Scientist: What part of the target does the binder cover?

Colleague: A largely acidic surface of helices, strands and loops, with some hydrophobic side chains exposed, on a transcriptional regulator from Spirochaetaceae. All structures and outcomes here come from computer prediction rather than from an assay.

Scientist: The target sequence is: MVQRFYFIEENEEIAGVYMDREIAREEAVYLKEDHPLDHFKLYSLTMAELENYPDEFDFAEDAGLVQHI

The starting antibody Fv is: VH: QVQLVQSGAEVKKPGASVKVSCKASGYTEGSNIYHWVRQAPGQGLEWMGTIAVKSRKTNYAQKFQGRVSMTRDTSTSTVYMELSSLRYEDTAVYYCARGPQSYLGGSYSDDSDVSDYWGQGTLVTVSS VL: QSVLTQPASVSGSPGQSITISCTGTSSDVERQHFGSWYQQHPGKAPKLMIYEVNKRGSGVSSRFSGSKSGNTASLTISGLQAEDEADYYCFSYRGFRYAVFGGGTKLTVL

This is the structural model for those sequences.
């Protein structure tokens, strides 16, 4: 099964990471409602892709979503 | 398992600053996000903010914005919370904690090894 | 800005079930994937009991359960025991940016 991580950027900084697309989308809407002047971007990376994105990797690891082998 | 050991009790005067340390030891799973939470005598828990160790991202409760600073030293597995311009009402026990998802919402699976870890608490007394 | 409101105290007899409520001040509770419940005995650090609304933390008895309905989260403790006497806090986050504890509920087992 392909593991996918959904990231929210706020003003070009990572503000959240999620394992479920609909939860990530809902949280992005709520964040925009609370911070209407900020620019938000929702995107995703697979586990394989994540290894080439050190900032996103660190954020996902901090959140406890990356399993270590 | 994880053990979080905090620095000892402190007595400070109004207007001073305090820096509390929280050292992690032992095997860890789950989140690398440390929360700082305080509890004034006879009162409830109050969330102060977080520091994420790998990404170095911090988030502070609005009440403490401008007075609190959270840092980390990865070489010693230690995080710090510094509260400046101390007031009488800052007298409290200050806790560091590591929990699975207290700040970063994620739909993680039904993994039953989800745990939190708390330091023993550090009493900071602000008195004249 | 979110405020989480809990009753100041609840009580029950051994063997009974009790429920502690936690209500948000806006639609935050209904729209969010929160909430944890923490137990705190006097002089000790809090312990995670429930996370993500209804999932039990490691080693937590199945007597503890969580639920959500509308803008209110609930912690239910069945088969009350003397050691359940403690303070209980709900906890919520918002968008990786903000978190808050409820005011706490003192549970007395009579």
């Amino acid at each position: 099964m392909v593991q996918r991580f959904y990231f929210i950027e706020e003003n070009e900084e990572i503000a959240g990471v999620y394992m479920d697309r609909e939860i990530a989308r809902e949280e992005a809407v709520y964040l925009k409602e609370d911070h209407p002047l900020d620019h938000f971007k929702l995107y995703s990376l697979t586990m394989a892709e994540l290894e080439n994105y050190p900032d996103e990797f660190d954020f996902a690891e901090d959140a406890g979503l990356v399993q270590h082998i | 398992q994880v053990q979080l050991v905090q620095s000892g009790a402190e007595v400070k005067k109004p207007g001073a600053s305090v820096k509390v340390s929280c050292k992690a030891s032992g095997y860890t799973e789950g989140s690398n996000i440390y929360h700082w939470v305080r509890q004034a005598p006879g009162q409830g828990l109050e969330w102060m903010g977080t520091i994420a160790v790998k990404s170095r991202k911090t988030n502070y409760a609005q009440k403490f914005q401008g007075r609190v600073s959270m840092t980390r030293d990865t070489s010693t597995s230690t995080v710090y919370m510094e509260l400046s311009s101390l007031r009488y009402e800052d007298t409290a026990v200050y806790y560091c904690a590591r929990g699975p998802q207290s700040y970063l919402g994620g739909s993680y699976s039904d993994d039953s090894d989800v745990s939190d870890y708390w330091g023993q608490g550090t009493l900071v007394t602000v008195s004249s | 800005q979110s405020v989480l409101t809990q009753p100041a105290s609840v009580s029950g007899s051994p063997g009974q079930s009790i429920t502690i409520s936690c209500t948000g001040t806006s639609s935050d509770v209904e729209r969010q994937h929160f909430g944890s419940w923490y137990q705190q005995h006097p002089g000790k650090a809090p312990k995670l009991m429930i996370y993500e609304v209804n999932k039990r933390g490691s080693g937590v008895s199945s007597r503890f359960s969580g639920s959500k309905s509308g803008n209110t989260a609930s912690l239910t403790i069945s088969g009350l025991q003397a050691e359940d006497e403690a303070d209980y806090y709900c906890f919520s986050y918002r968008g990786f940016r903000y978190a808050v504890f409820g005011g706490g509920t003192k549970l007395t087992v009579l």

Numbering is sequential along each chain. HC and LC mark the binder's heavy and light chains, and unprefixed residues belong to the target. With the starting design as the baseline, is HC K54D plus HC L104I predicted to strengthen or weaken binding?

Colleague: Predicted to weaken it sharply, leaving no reliable pose. HC K54 forms a salt bridge with E61 and lies against D58 and D62, so aspartate there probably meets repulsion. HC L104 touches A63, and its replacement may also contribute.

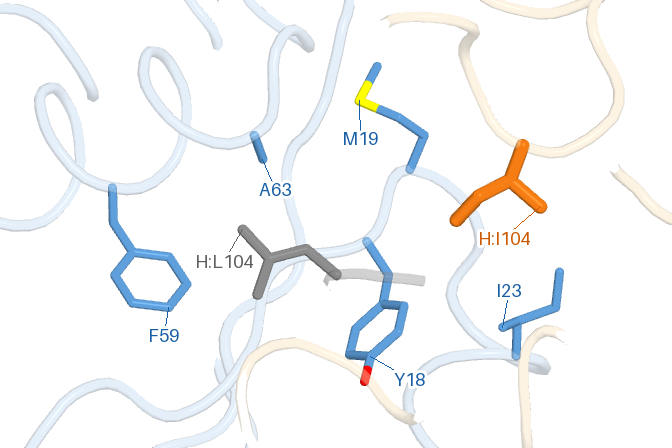
HC L104I laid onto the earlier pose near Y18, M19 and A63, with the old side chain gray, the new one orange and target residues blue. Dashes in these pictures mark polar contacts in a single prediction; the description keeps to bonds found in a majority of the models.

Scientist: What consequence do HC V53M and HC Y108P have?

Colleague: Predicted binding becomes stronger, and this is the new baseline. The contacts don't explain why: HC 53 only grazes D62 either way, HC 108 loses its contact with L65, and LC R97 loses a hydrogen bond to H35. Proline might favorably stiffen CDR-H3.

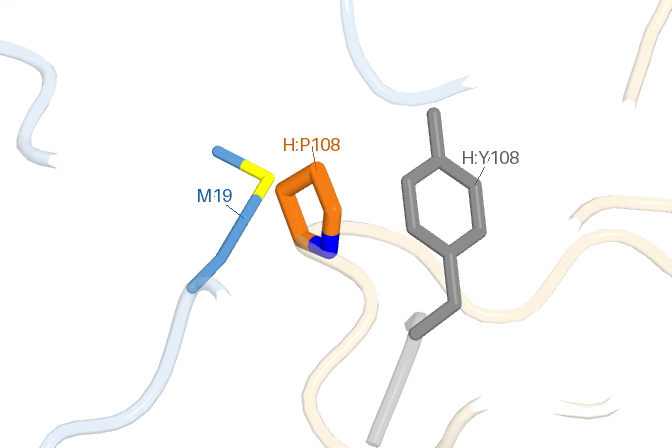
HC Y108P near M19, with the old binder laid onto the new pose.

Scientist: Could HC S31T, HC N32F and HC S55L cost the binder some grip?

Colleague: Yes, the predicted grip loosens badly, and no trustworthy pose remains. All three original residues hydrogen-bond with D62, through side chain or backbone. Bulkier replacements plausibly crowd that tight arrangement, though their effects can't be separated.

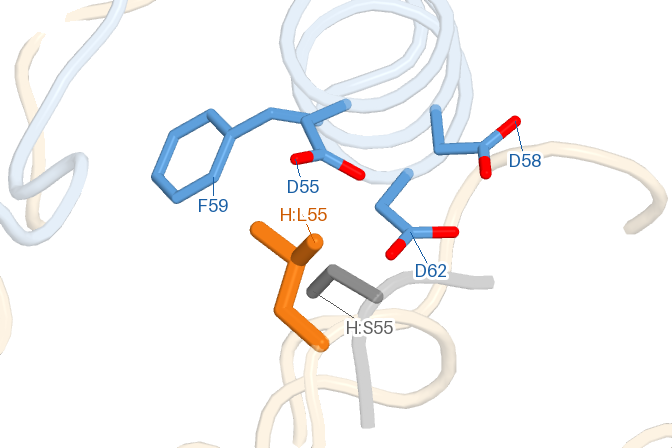
HC S55L with D58, F59 and D62.

Scientist: Should HC A52R with LC R94M strengthen or weaken binding?

Colleague: It is predicted to weaken it greatly. Methionine gives up LC R94's salt bridge with E27 and its contact with Y30. HC R52 reaches F59 as well as D62, and HC K57 pairs with E13, but LC F96 leaves A63. The long arginine may be shifting the fit.

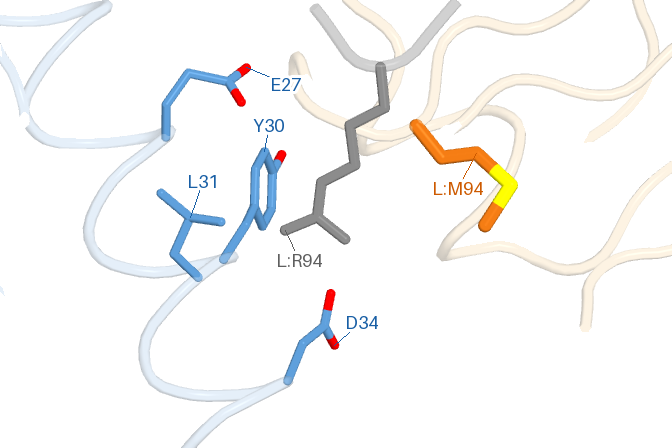
LC R94M with E27, Y30, L31 and D34.

Scientist: What do HC A52N and HC P108V do to binding?

Colleague: Modelled binding becomes much weaker, without a dependable pose. HC A52 sits directly against D62, where even asparagine may be too large. HC P108 has no steady contact to lose, but valine could alter the loop's shape.

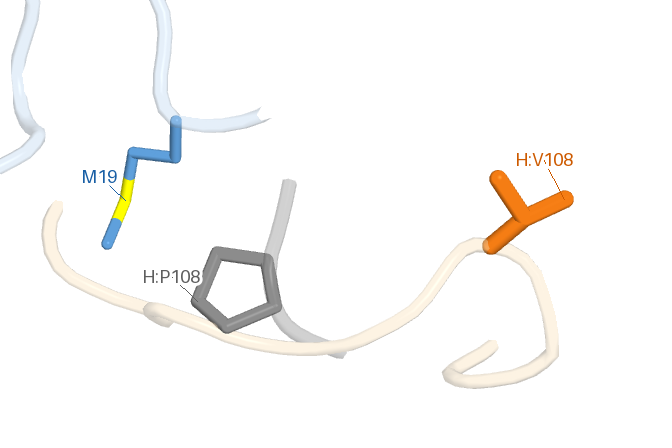
HC P108V near M19, laid onto the earlier pose.

Scientist: Could HC M53V, HC Q101G and LC Q32R loosen the grip?

Colleague: Yes, the computed grip loosens. LC R32 newly reaches I23, HC S55 meets F59 and LC R97 regains its bond to H35. However, HC 101 loses its light touch on A63 and G64, and LC R94 loses its salt bridge with E27, perhaps outweighing the gains. HC 53 still just brushes D62.

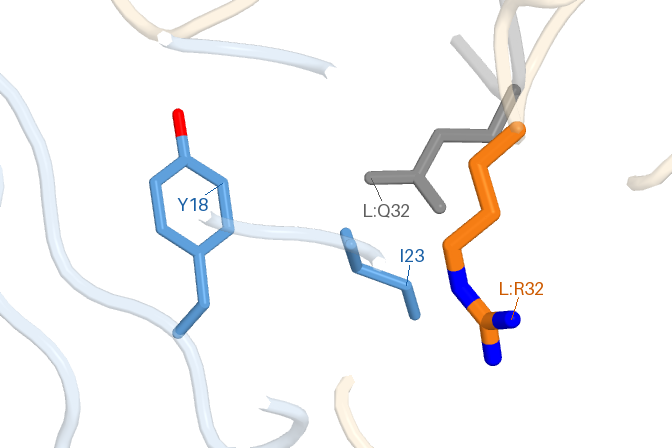
LC Q32R with Y18 and I23.

Scientist: Is HC S55R alone predicted to strengthen or weaken binding?

Colleague: To weaken it severely, with no credible pose. Serine hydrogen-bonds to D62 through both its backbone and its hydroxyl. Arginine's charge would seem to suit this acidic patch, so I infer that its bulk disrupts the close approach.

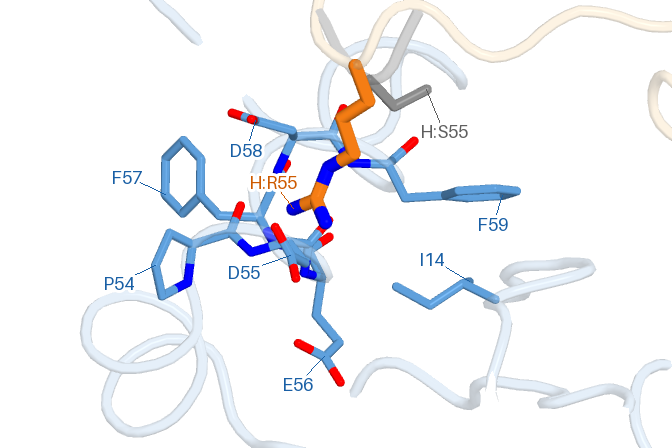
HC S55R laid onto the earlier pose near D55, D58 and F59.

Scientist: What follows from HC G30K, HC N32F and HC I33A?

Colleague: Predicted binding becomes far weaker, and the pose is uncertain. HC G30 skims E61 and G64, HC N32 bonds backbone to backbone with D62, and HC I33 rests against D62. Adding bulk at two positions while trimming the third probably spoils CDR-H1's fit.

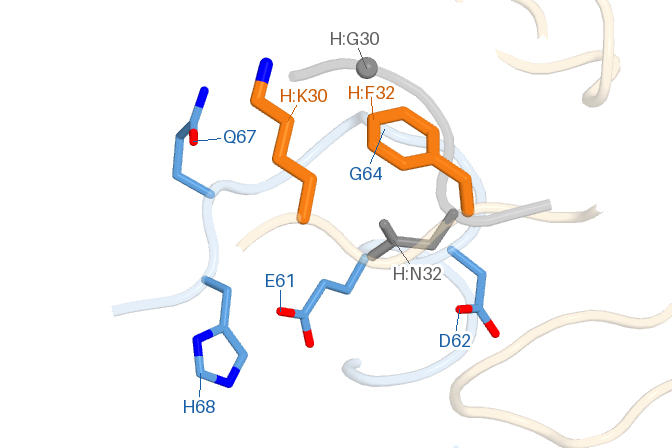
HC N32F and HC G30K with E61, D62 and G64.

Scientist: Could HC A52G cost some grip?

Colleague: No, the modelled grip tightens, and this becomes the baseline. Glycine hardly touches D62, but HC N32 gains a hydrogen bond to the backbone of E61, and HC S55 settles against D58 and F59. Removing one methyl group apparently lets the neighbors move closer.

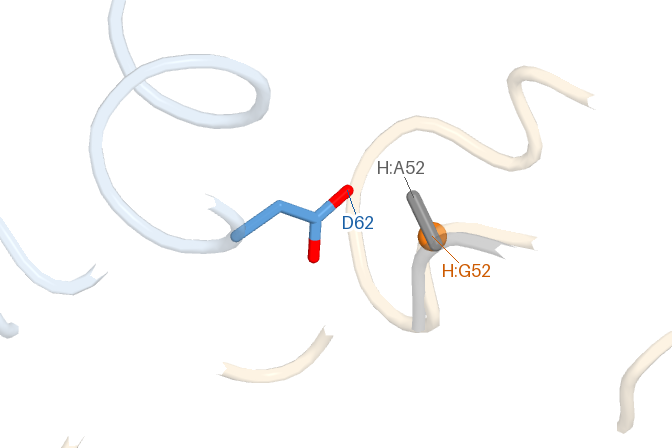
HC A52G beside D62.

Scientist: Does HC S55G with LC R31N strengthen or weaken predicted binding?

Colleague: It weakens it greatly, and no convincing pose survives. HC S55 lies against D58 and F59 while bonding to D62, and LC R31 leans on Y30. Glycine removes packing and adds flexibility, while asparagine shortens the reach toward Y30. Either could be responsible.

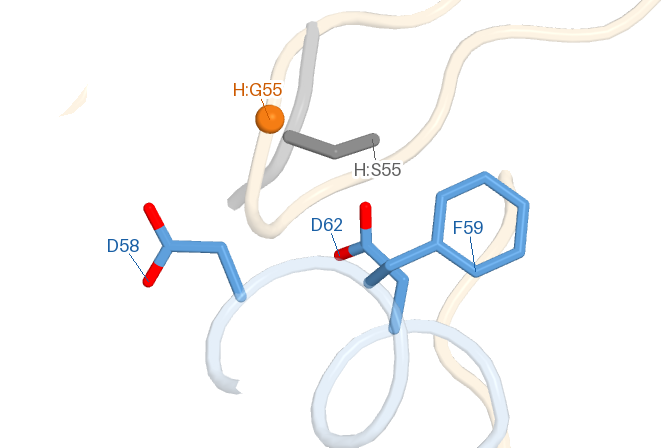
HC S55G laid onto the earlier pose near D58, F59 and D62.

Scientist: What consequence do HC R56H, LC E30F and LC R97D have?

Colleague: Binding is expected to become weaker. LC R97 pairs with E10 and lies against L31. Aspartate keeps the hydrogen bond to H35 but puts negative charge near E10 and D34, a likely penalty. LC F96 also loses V17 and A63. HC 56 and LC 30 have little contact before or after.

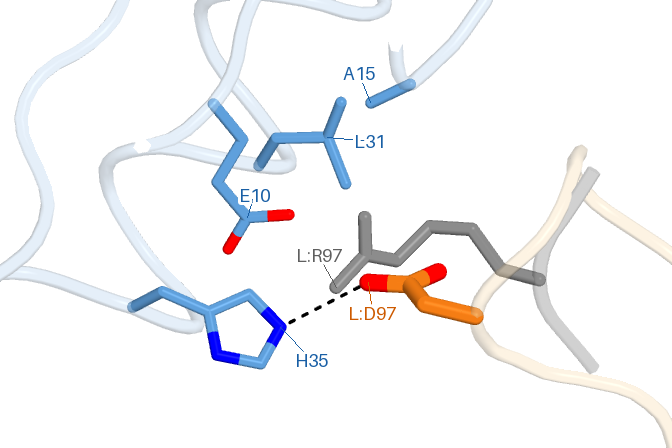
LC R97D with E10, L31 and H35.

Scientist: Could HC I33H and HC P108W loosen the grip?

Colleague: Yes, the predicted grip loosens a great deal. Histidine still meets D62, though a polar ring may fit there less well than isoleucine. In this baseline HC P108 touches L65, and tryptophan loses that contact despite its size.

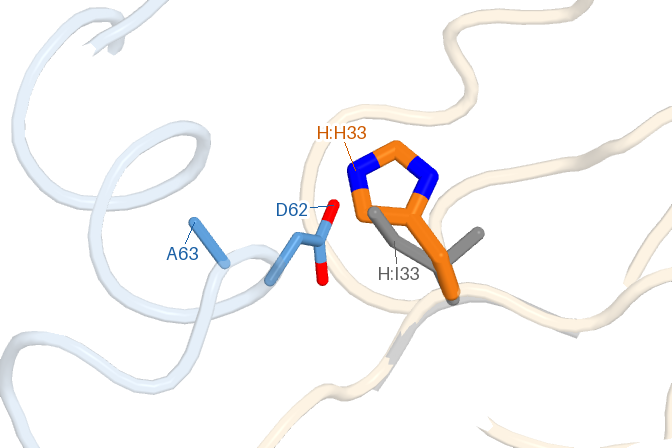
HC I33H with D62 and A63.

Scientist: Is HC M53V with LC E30G predicted to strengthen or weaken binding?

Colleague: Neither; predicted binding stays about the same, so the baseline stands. HC 53 bonds to D62 through its backbone, which valine does equally well. LC 30 loses only a faint touch on Y30, while LC Y98 picks up L31 and H35 without a net benefit.

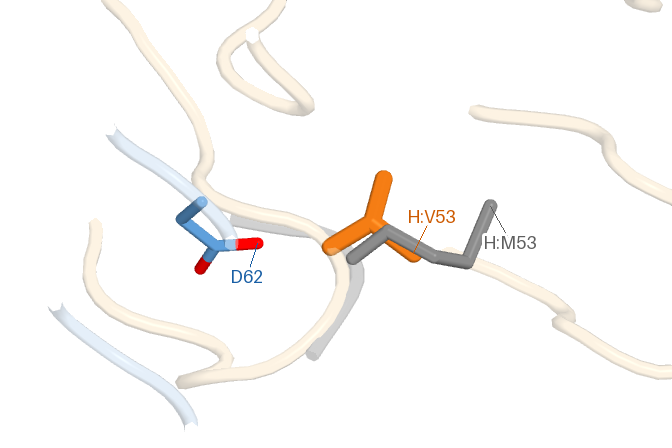
HC M53V beside D62.

Scientist: What effect do HC R56G and HC S112G have?

Colleague: Computed binding becomes stronger, and both changes enter the baseline. HC 56 stays at the fringe of D62 and HC 112 makes no steady contact, so the contacts offer no explanation. Glycine may let the loops adopt more favorable shapes.

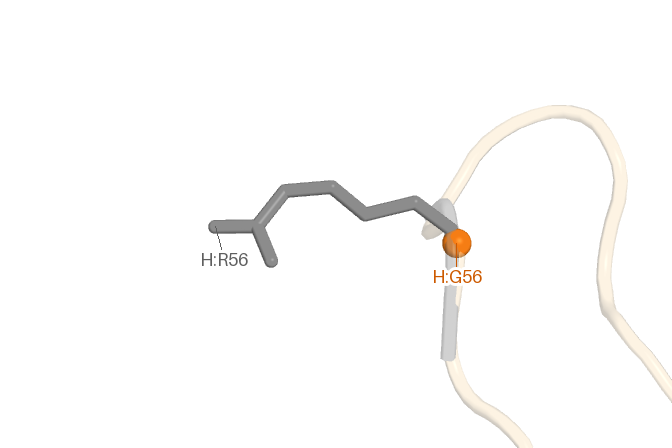
HC R56G, with no target residue close enough to be drawn.

Scientist: Could HC G52F and LC Y98R cost some grip?

Colleague: Yes, the modelled grip loosens. LC 98 trades a hydrogen bond to H35 for a salt bridge with D34, LC H33 bonds to E26, and HC F52 meets F59 and D62. But HC M53 loses its bond to D62, HC S55 leaves D58, and HC K57 parts from E13. The ring seems to wedge CDR-H2 away, consistent with the other larger residues at HC 52.

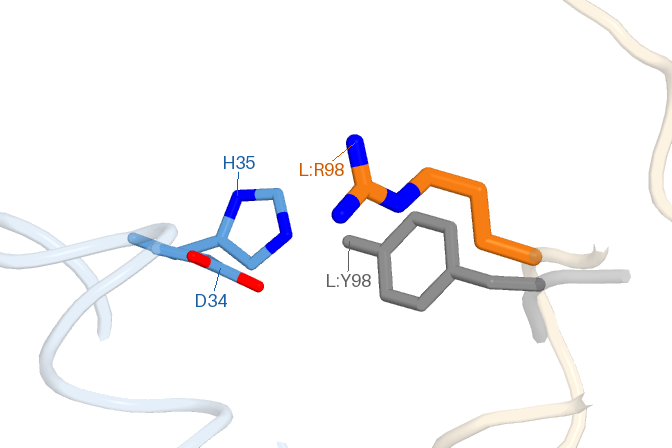
LC Y98R with D34 and H35.

Scientist: Should LC F96Q strengthen or weaken binding?

Colleague: It is predicted to weaken it drastically, leaving the pose unresolved. The phenylalanine nestles against G16, V17, Y18, F59 and A63. This change stands alone, so it suggests a hydrophobic anchor that polar glutamine cannot replace.

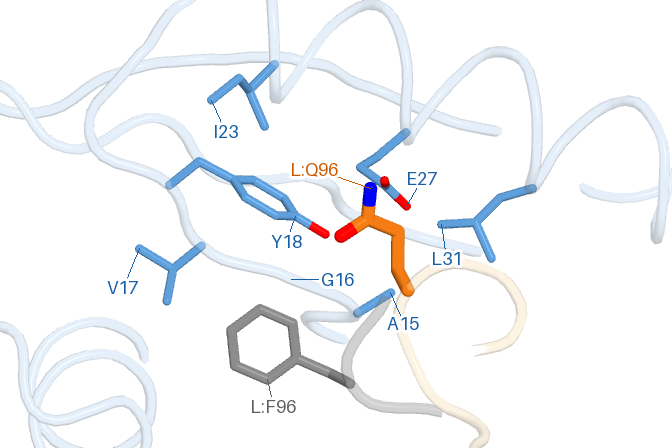
LC F96Q laid onto the earlier pose near G16, V17 and Y18.

Scientist: What comes of HC S55A, HC G99L and LC N54S?

Colleague: Predicted binding becomes stronger, giving a new baseline. Alanine loses the hydroxyl's bond to D62 but keeps the backbone bond and touches F59 as well as D58, so the hydroxyl looks dispensable. HC L99 and LC S54 make no steady contact, yet HC L104 gains a backbone-to-backbone bond with M19 and packing against L65. CDR-H3 may be settling differently, but no single change can take the credit.

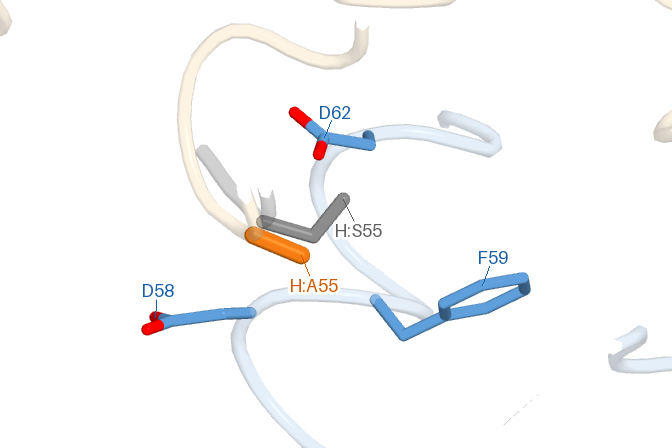
HC S55A with D58, F59 and D62.

Scientist: Could HC G105R cost some grip?

Colleague: No, the predicted grip stays about as before, and the change is not kept. Glycine only brushes M19, D20 and I23, whereas arginine lies against M19 and L65. There seems to be room here, but filling it brings no clear gain.

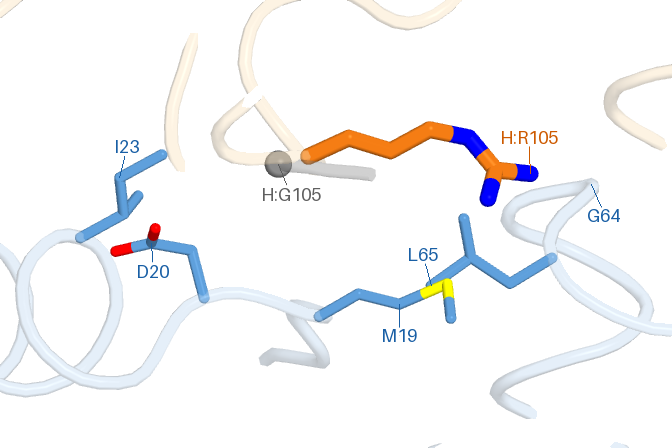
HC G105R with M19, D20, I23 and L65.

Scientist: Which design is best overall?

Colleague: The current baseline, carrying HC A52G, HC V53M, HC S55A, HC R56G, HC G99L, HC Y108P, HC S112G and LC N54S. It is predicted to bind far better than the start, with a confidently modelled interface. Its sequence is: VH: QVQLVQSGAEVKKPGASVKVSCKASGYTEGSNIYHWVRQAPGQGLEWMGTIGMKAGKTNYAQKFQGRVSMTRDTSTSTVYMELSSLRYEDTAVYYCARLPQSYLGGSPSDDGDVSDYWGQGTLVTVSS VL: QSVLTQPASVSGSPGQSITISCTGTSSDVERQHFGSWYQQHPGKAPKLMIYEVSKRGSGVSSRFSGSKSGNTASLTISGLQAEDEADYYCFSYRGFRYAVFGGGTKLTVL

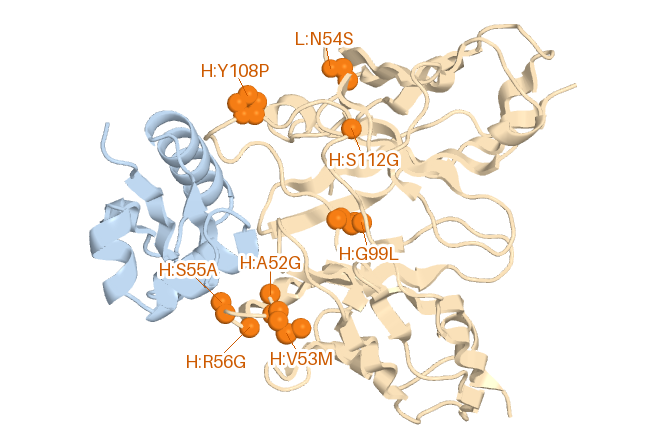
The final complex, with the target pale blue, the binder pale orange and side chains that differ from the start as orange spheres.

Scientist: So what does this target want from a binder?

Colleague: The predictions favor a close fit around D62, with hydrogen bonds from HC S31, HC N32 and the backbone of HC 53 to 55, and packing from HC I33. Small residues suit that fit: glycine at HC 52, and alanine or serine at HC 55. They also favor an aromatic anchor at LC F96, against G16 to Y18, F59 and A63, and hydrophobic HC L104 against Y18 and L65.

Around these, the favored design places positive charges opposite acids: HC K54 with E61, HC K57 with E13, LC R31 with E33, LC R94 with E27 and LC R97 with E10. The predictions argue against acidic residues facing those sites, a polar replacement for LC F96, and bulk at HC 52 or HC 55, even when it carries a complementary charge.